Design review of a minibinder against an Actinomycetes S24/S26 peptidase domain protein

The target is the Peptidase S24/S26A/S26B/S26C domain-containing protein from Actinomycetes bacterium.

Target sequence: MTALTTIQIIGPSMEPCLRNNDVWVAKPGKVAHPGQIIVFREPGRPELLSVKRIDRATTDGWWVVADNPVGAIDSEQFGAVPFDAVVARLLFRIRPLFRRS

Starting binder sequence: NPPIEVEEGQIIRKDYDNGYAVELELNEDSTTLRIYQYEDGGEKLLLEISVKDDAPPDDTEYATVLERISEETDEEKSDILIEFFRSVGLQ

Structure prediction before any mutation:
Amino acid sequence: MTALTTIQIIGPSMEPCLRNNDVWVAKPGKVAHPGQIIVFREPGRPELLSVKRIDRATTDGWWVVADNPVGAIDSEQFGAVPFDAVVARLLFRIRPLFRRS
Amino acid sequence: NPPIEVEEGQIIRKDYDNGYAVELELNEDSTTLRIYQYEDGGEKLLLEISVKDDAPPDDTEYATVLERISEETDEEKSDILIEFFRSVGLQ
């Protein structure tokens, strides 16, 4: 059966789409597409899970970018995310349900 | 591969003591989440979120919010959803 999970967002790198402490529903698995936001094991720090947007596919994996580039660590720093390092992709936010302004 | 129960998608629904119900519809290409509130004469759709599996999340349009009562009520809905996803067999 298809499983869904929840992910709590930590940090500012995906603002304004994801804000600190947002909770999103995610679909576990390695399937993803450009434009989607993935949870993945960061190259060089595989014990840590990171969240970034897929910019494009490369031969070595997904090139990912932060929506908020200020101080962000993304593929400019760690290179492509191997396809098998993907853990899940985000579907929709459930906390907060609405965001004013 | 997960078992297939319905051709029109799988629907998981839970009713809660506070008068809300949550419904999750899993289709081949999309996922839809609904929140209902019981009222006299039946239930009222409060929120519907539909996403396509291959779409970016920023393209997600929240469906019509039919009634917004208070900020506390919005957090209550979030709490119910978090519990719902815990309960539906997340691995």

All structures and binding effects described here are computed predictions, not measurements.

The first design makes the binder edits P3I+V6I, and prediction places it above the starting sequence, so it becomes the baseline. Neither original residue holds a steady contact. Now I3, in the N-terminal loop, rests against target A3 and P28, while I6 in the first strand pairs its backbone with target T2. Binder N1 also hydrogen-bonds to target T6. Isoleucine favors an extended backbone, which may help this strand pairing, though neither edit can be credited alone.

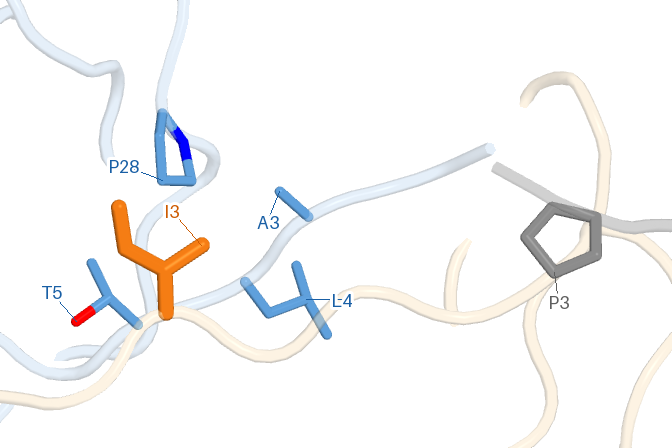
P3I near target A3, L4, T5 and P28, with the old binder laid onto the new pose, the old side chain gray, the new one orange and target residues blue. Only one of the repeated predictions is pictured each time, with dashes for its possible hydrogen bonds; only those that persist from model to model count as bonds in the text.

The modeled complex suggests that D53N+Y62D leaves binding about the same, and the baseline stays. Neutralizing binder loop residue 53 removes its salt bridge with target K27. In the sixth strand, D62 gains a salt bridge with target R93, replacing the tyrosine's packing and hydrogen bond there. The gains and losses may offset each other.

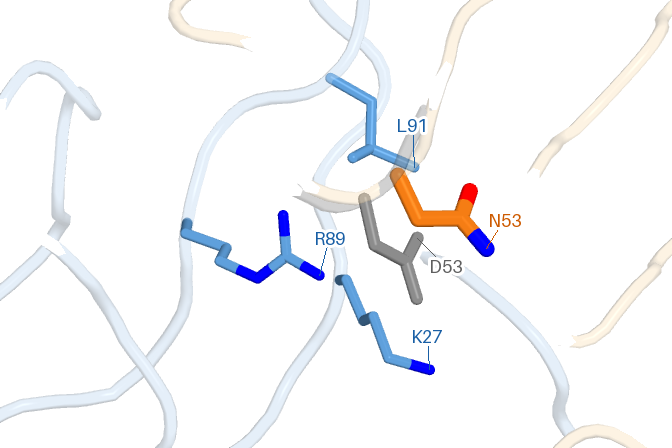
D53N with target K27, R89 and L91.

With T60A, the binder is predicted to bind more readily, and the edit joins the baseline. The loop threonine has no steady partner, and alanine only grazes target L91 and F92. Nearby, binder V51 gains packing against target L91, and the backbone of binder A55 bonds to target Q36. A smaller, nonpolar side chain plausibly lets the loop settle beside this hydrophobic patch.

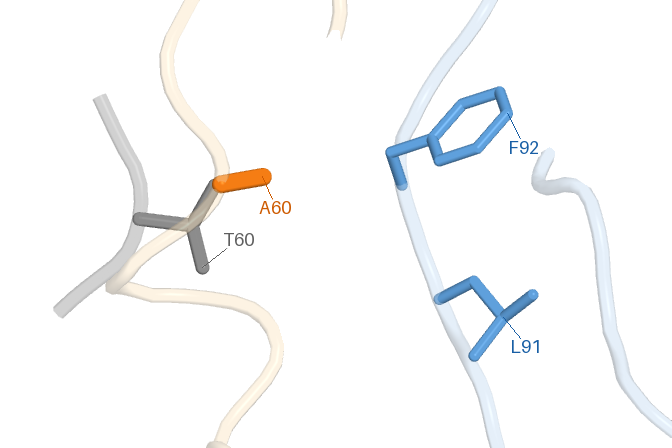
T60A beside target L91 and F92.

The predicted outcome of E5V+Y62D is a large loss against the baseline. Valine in the first strand touches target M1 just as glutamate does. D62 gives up the tyrosine's hydrogen bond to the target R93 backbone and this time finds no replacement. Binder D58 also loses its salt bridge with target R53, and binder V51 leaves target L91. Disruption around the loop may be responsible, but the edits are not separated.

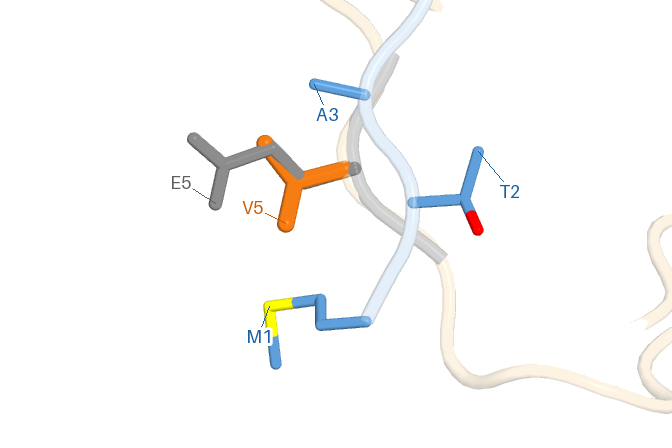
E5V with target M1, T2 and A3.

Prediction places E75L+L81I level with the baseline, so neither helix edit is kept. L75 cannot form the glutamate's salt bridge with target R95, while I81 preserves the leucine's hydrophobic contacts with target I94 and L97. The bridge appears dispensable here, although new packing, including binder I82 against target I94, could mask its loss.

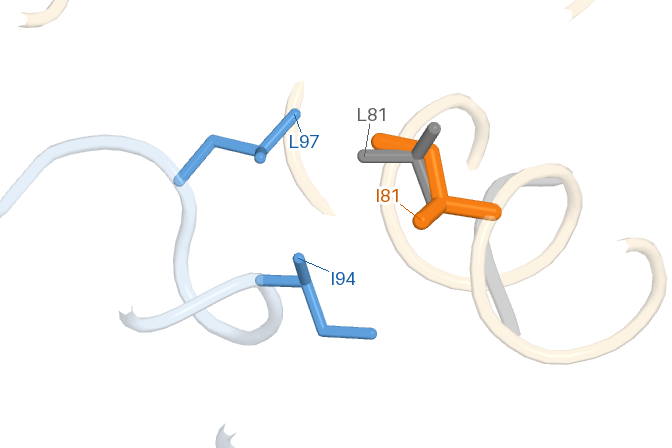
L81I against target I94 and L97.

Modeling suggests that E72L+D74S greatly loosens binding relative to the baseline. Binder position 72 has no steady contact in either form, and position 74 merely shifts from brushing target L97 to brushing F98. The contacts do not explain the drop. Removing these acidic residues might alter the helix or its attraction to the target's arginine-rich end.

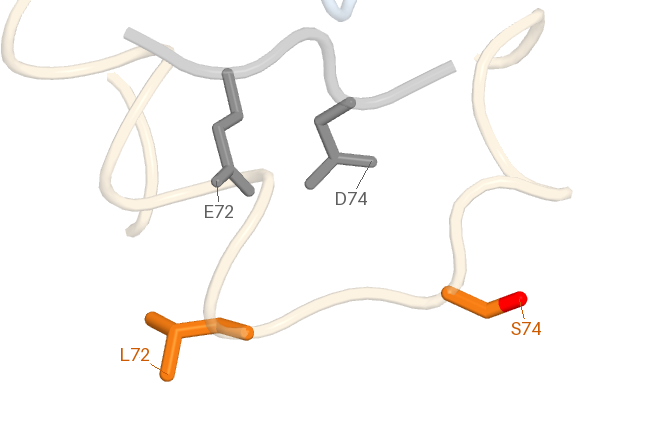
D74S and E72L, with the old binder laid onto the new pose and no target residue close enough to draw.

With D58W, the binder is expected to bind far less readily than the baseline. The loop aspartate pairs with target R53, whereas tryptophan lies against target F92 and makes a backbone hydrogen bond with target L91. Binder I82 also loses target V23. The new aromatic packing apparently cannot make up for a charge pair that may hold the loop in place.

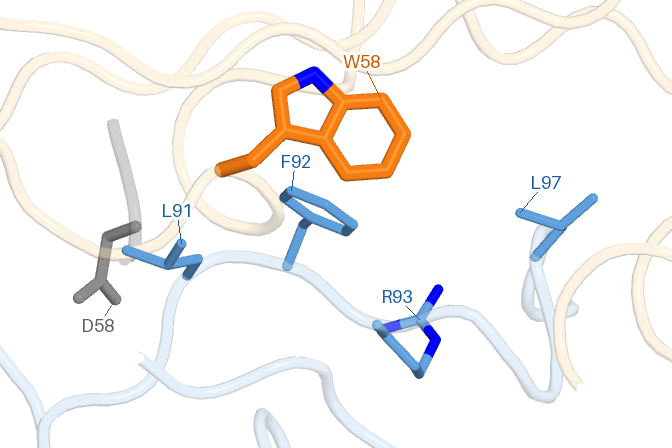
D58W near target L91, F92, R93 and L97, with the old binder laid onto the new pose.

The computed result of D53N+S70Y is a large loss. In the baseline, binder D53 forms a salt bridge with target K27 and bonds through its backbone to target Q36 and R89, while binder loop residue S70 has no steady contact. The variant cannot be placed reliably on the target, so no particular interaction can be blamed.

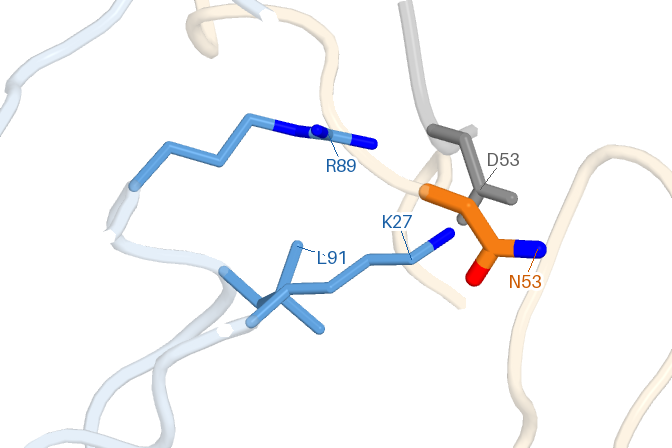
D53N near target K27, R89 and L91, with the variant laid onto the earlier design's pose.

P57F falls below the baseline in the prediction. Phenylalanine retains the loop proline's packing against target W24 and I37, reaches target C17, and adds backbone hydrogen bonds to target G35 and R53. However, the salt bridges from binder D58 to target R53 and binder E75 to target R95 disappear. The larger ring and freer backbone may rearrange the loop, buying local contacts at the expense of others.

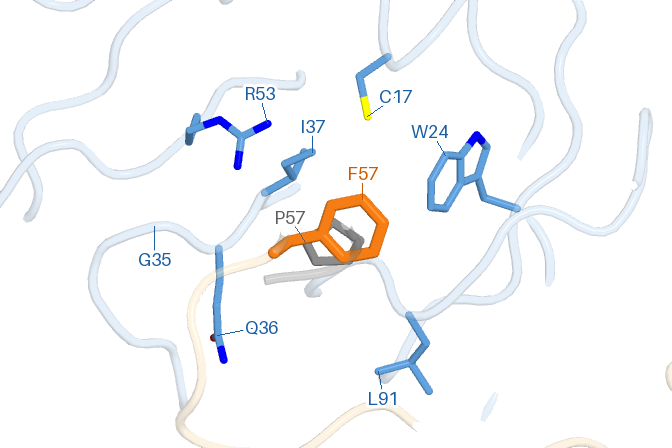
P57F among target C17, W24, G35, Q36, I37, R53 and L91.

The modeled complex suggests that E5Y+D54E tightens binding, and both edits enter the baseline. Y5 extends the first strand's packing from target M1 to A3 as well, and binder E7 gains packing and a hydrogen bond with target M1. In the loop, E54 stays against target H33 but drops the backbone bond to target Q36, and binder D53 loses its bridge to target K27. An aromatic ring covering nonpolar side chains is a plausible source of the gain, though it is not isolated.

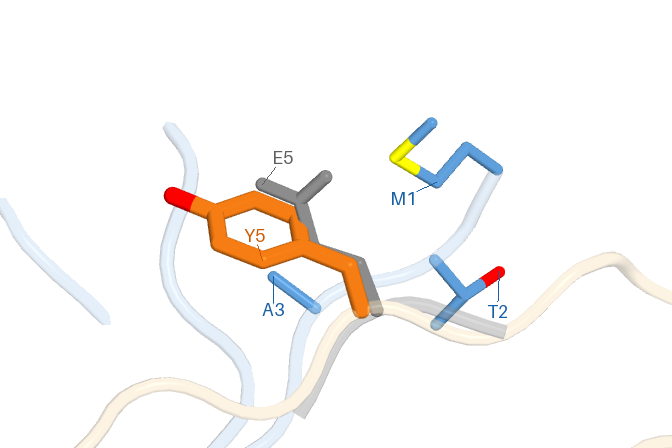
E5Y with target M1, T2 and A3.

With D53N alone, the binder is predicted to bind less readily than this new baseline. N53 keeps the backbone hydrogen bond to target R89 but loses the one to Q36, and binder T31 and V51 both come away from target L91. The bridge to target K27 is already absent, so its loss cannot be the reason. Aspartate may instead support the loop's shape, in a context-dependent way given the level result of D53N+Y62D.

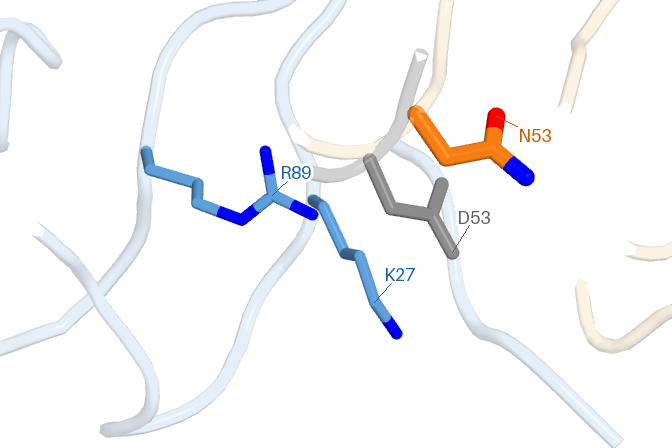
D53N with target K27 and R89.

For P56E, the predicted outcome is a large loss of engagement. Glutamate keeps the loop proline's contact with target G35 and adds a salt bridge to target R53. Elsewhere, binder E7 loses its hydrogen bond to target M1 and binder T31 leaves target L91. Proline's constraint on the backbone may be worth more here than an added charge pair.

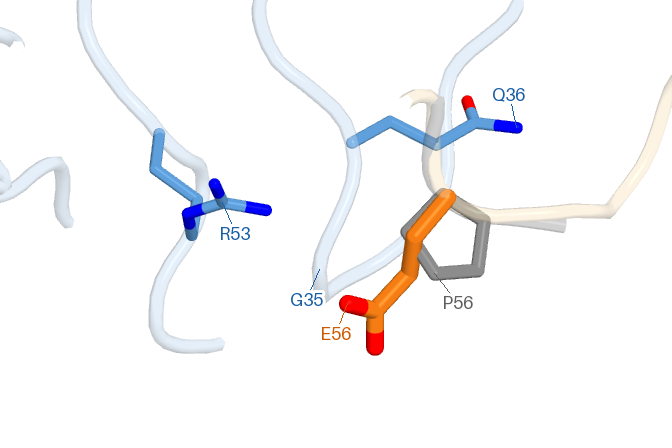
P56E beside target G35, Q36 and R53.

Prediction puts D53E+Y62I far below the baseline. The edits lengthen the loop residue whose backbone bonds to target Q36 and R89, and remove the tyrosine that bonds to the target R93 backbone and rests on target F98. No dependable binding pose emerges. Keeping the negative charge at binder position 53 is not enough in this pair, and either edit could be responsible.

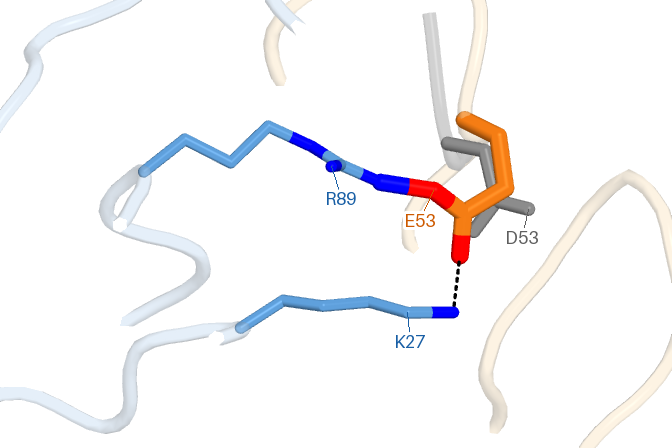
D53E near target K27 and R89, with the variant laid onto the earlier design's pose.

The model suggests that V51A+E61K loosens binding compared with the baseline. In the fifth strand, valine spans target L91 and F92, while alanine reaches only L91. Binder position 61 has no steady contact with either charge, although neighboring Y62 loses target F98. Thinner hydrophobic coverage is a reasonable explanation, but the charge reversal may contribute.

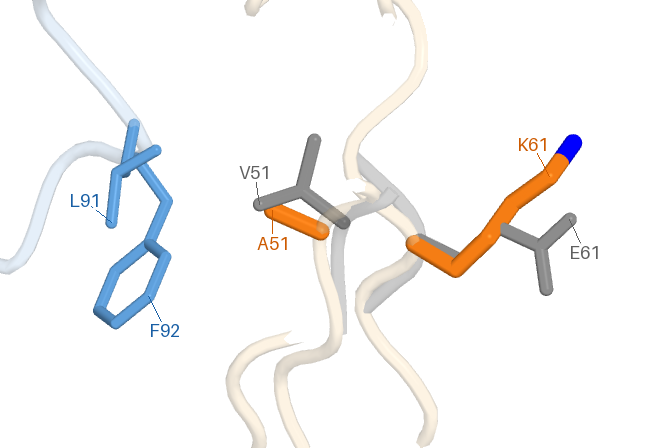
V51A and E61K with target L91 and F92.

With A63P, the binder is expected to bind far less readily than the baseline. Neither residue contacts the target steadily, but the position lies in the sixth strand, where proline removes a backbone hydrogen-bond donor and restricts geometry. Adjacent binder T64 loses its packing against target F98, consistent with a distorted strand.

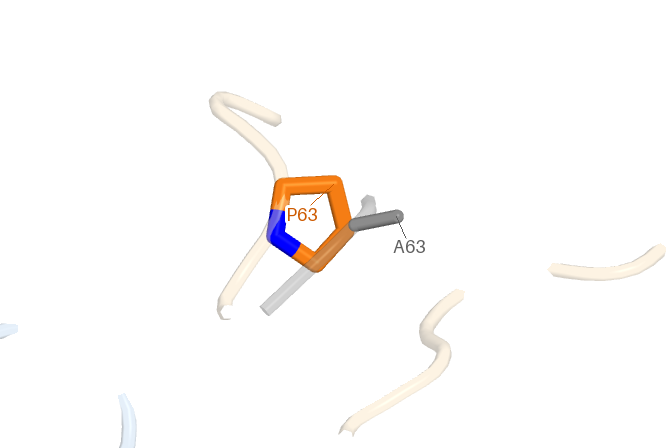
A63P, with no target residue close enough to draw.

The computed outcome of Y5G+L47A is a loss against the baseline. Glycine abandons the tyrosine's contacts with target M1 and A3, and binder E7 also releases target M1. In the fifth strand, A47 only skims target L97 and F98, where leucine fits against both. Each edit strips away nonpolar surface, so both may contribute.

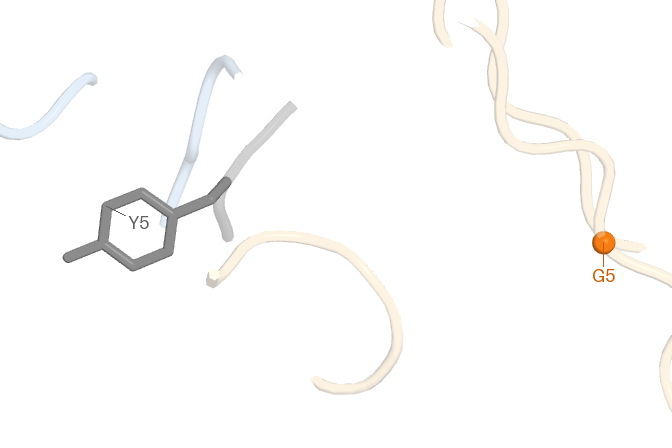
Y5G, with the old binder laid onto the new pose and no target residue near enough to show.

K14Q+D53N lands far below the baseline in the prediction. Binder K14, in the second strand, has no steady target contact, while the backbone of binder D53 bonds to target Q36 and R89. The variant's placement is too uncertain to read contacts from. The drop exceeds that of D53N alone, hinting at an indirect role for K14.

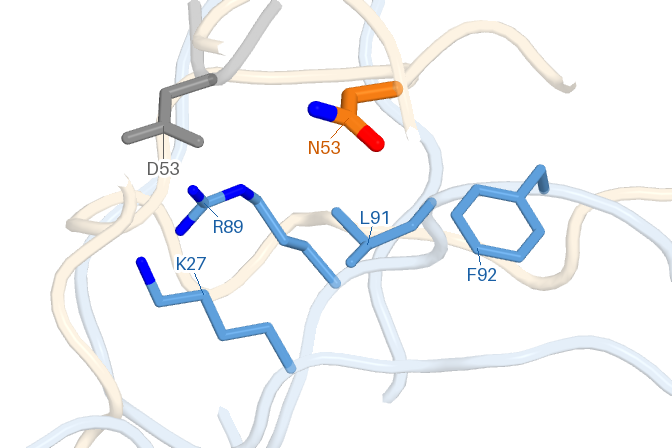
D53N near target K27, R89, L91 and F92, with the variant laid onto the earlier design's pose.

The modeled complex suggests that I49A+D53N greatly weakens binding, and the baseline stands. Shortening I49 in the fifth strand removes its contact with target F92, while N53 again keeps its backbone bond to target R89 and loses Q36. Binder L24 also leaves target L4. Since D53N alone costs less, the isoleucine's hydrophobic bulk probably matters.

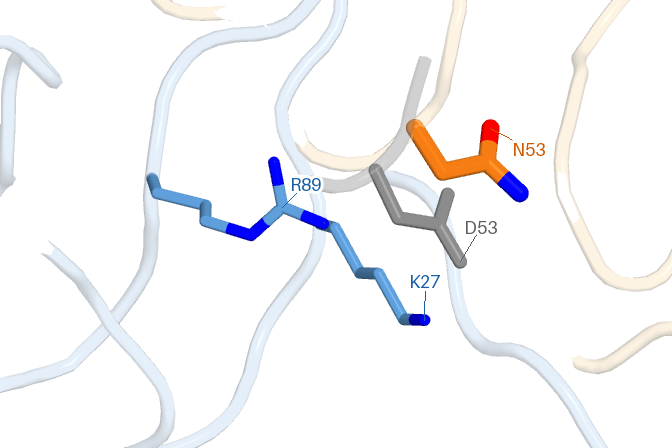
D53N beside target K27 and R89.

The best design overall carries P3I+E5Y+V6I+D54E+T60A. It is predicted to bind far better than the start, with a confidently modeled interface.

Final binder sequence: NPIIYIEEGQIIRKDYDNGYAVELELNEDSTTLRIYQYEDGGEKLLLEISVKDEAPPDDAEYATVLERISEETDEEKSDILIEFFRSVGLQ

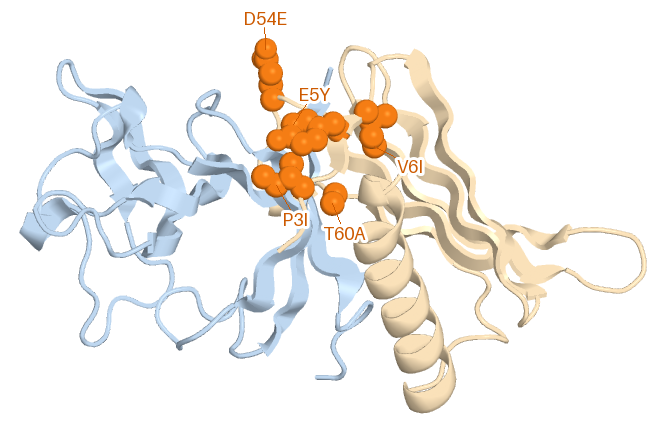
The whole final complex, with the target pale blue, the binder pale orange and side chains that differ from the start as orange spheres.

The predictions favor a binder that pairs its first strand with the target's N-terminal strand, through backbone bonds from binder I4 and I6 to target L4 and T2. Isoleucines at binder positions 3 and 6 and tyrosine at 5 suit this edge, although each arrives as part of a pair of edits. The predictions also favor substantial hydrophobic side chains over the target's nonpolar surface: binder L33, I49 and V51 at target F92, binder L47 at target L97 and F98, and binder Y62 at target F98 with a hydrogen bond to the target R93 backbone. From the helix, binder L81 and I82 cover target I94, and binder F85 meets target L4, T6 and V25.

In the binder loop spanning positions 53 to 60, the preferred arrangement is aspartate at 53, prolines at 56 and 57, an aspartate at 58 facing target R53, and a small alanine at 60. The salt bridges to target K27 and R95 appear more negotiable. The predictions argue against large aromatics at binder positions 57 and 58, glutamate at 56 and proline at 63. With less certainty, because the evidence comes from paired edits, they also disfavor trimming positions 5, 47, 49 or 51 and removing the helix acids at 72 and 74 together.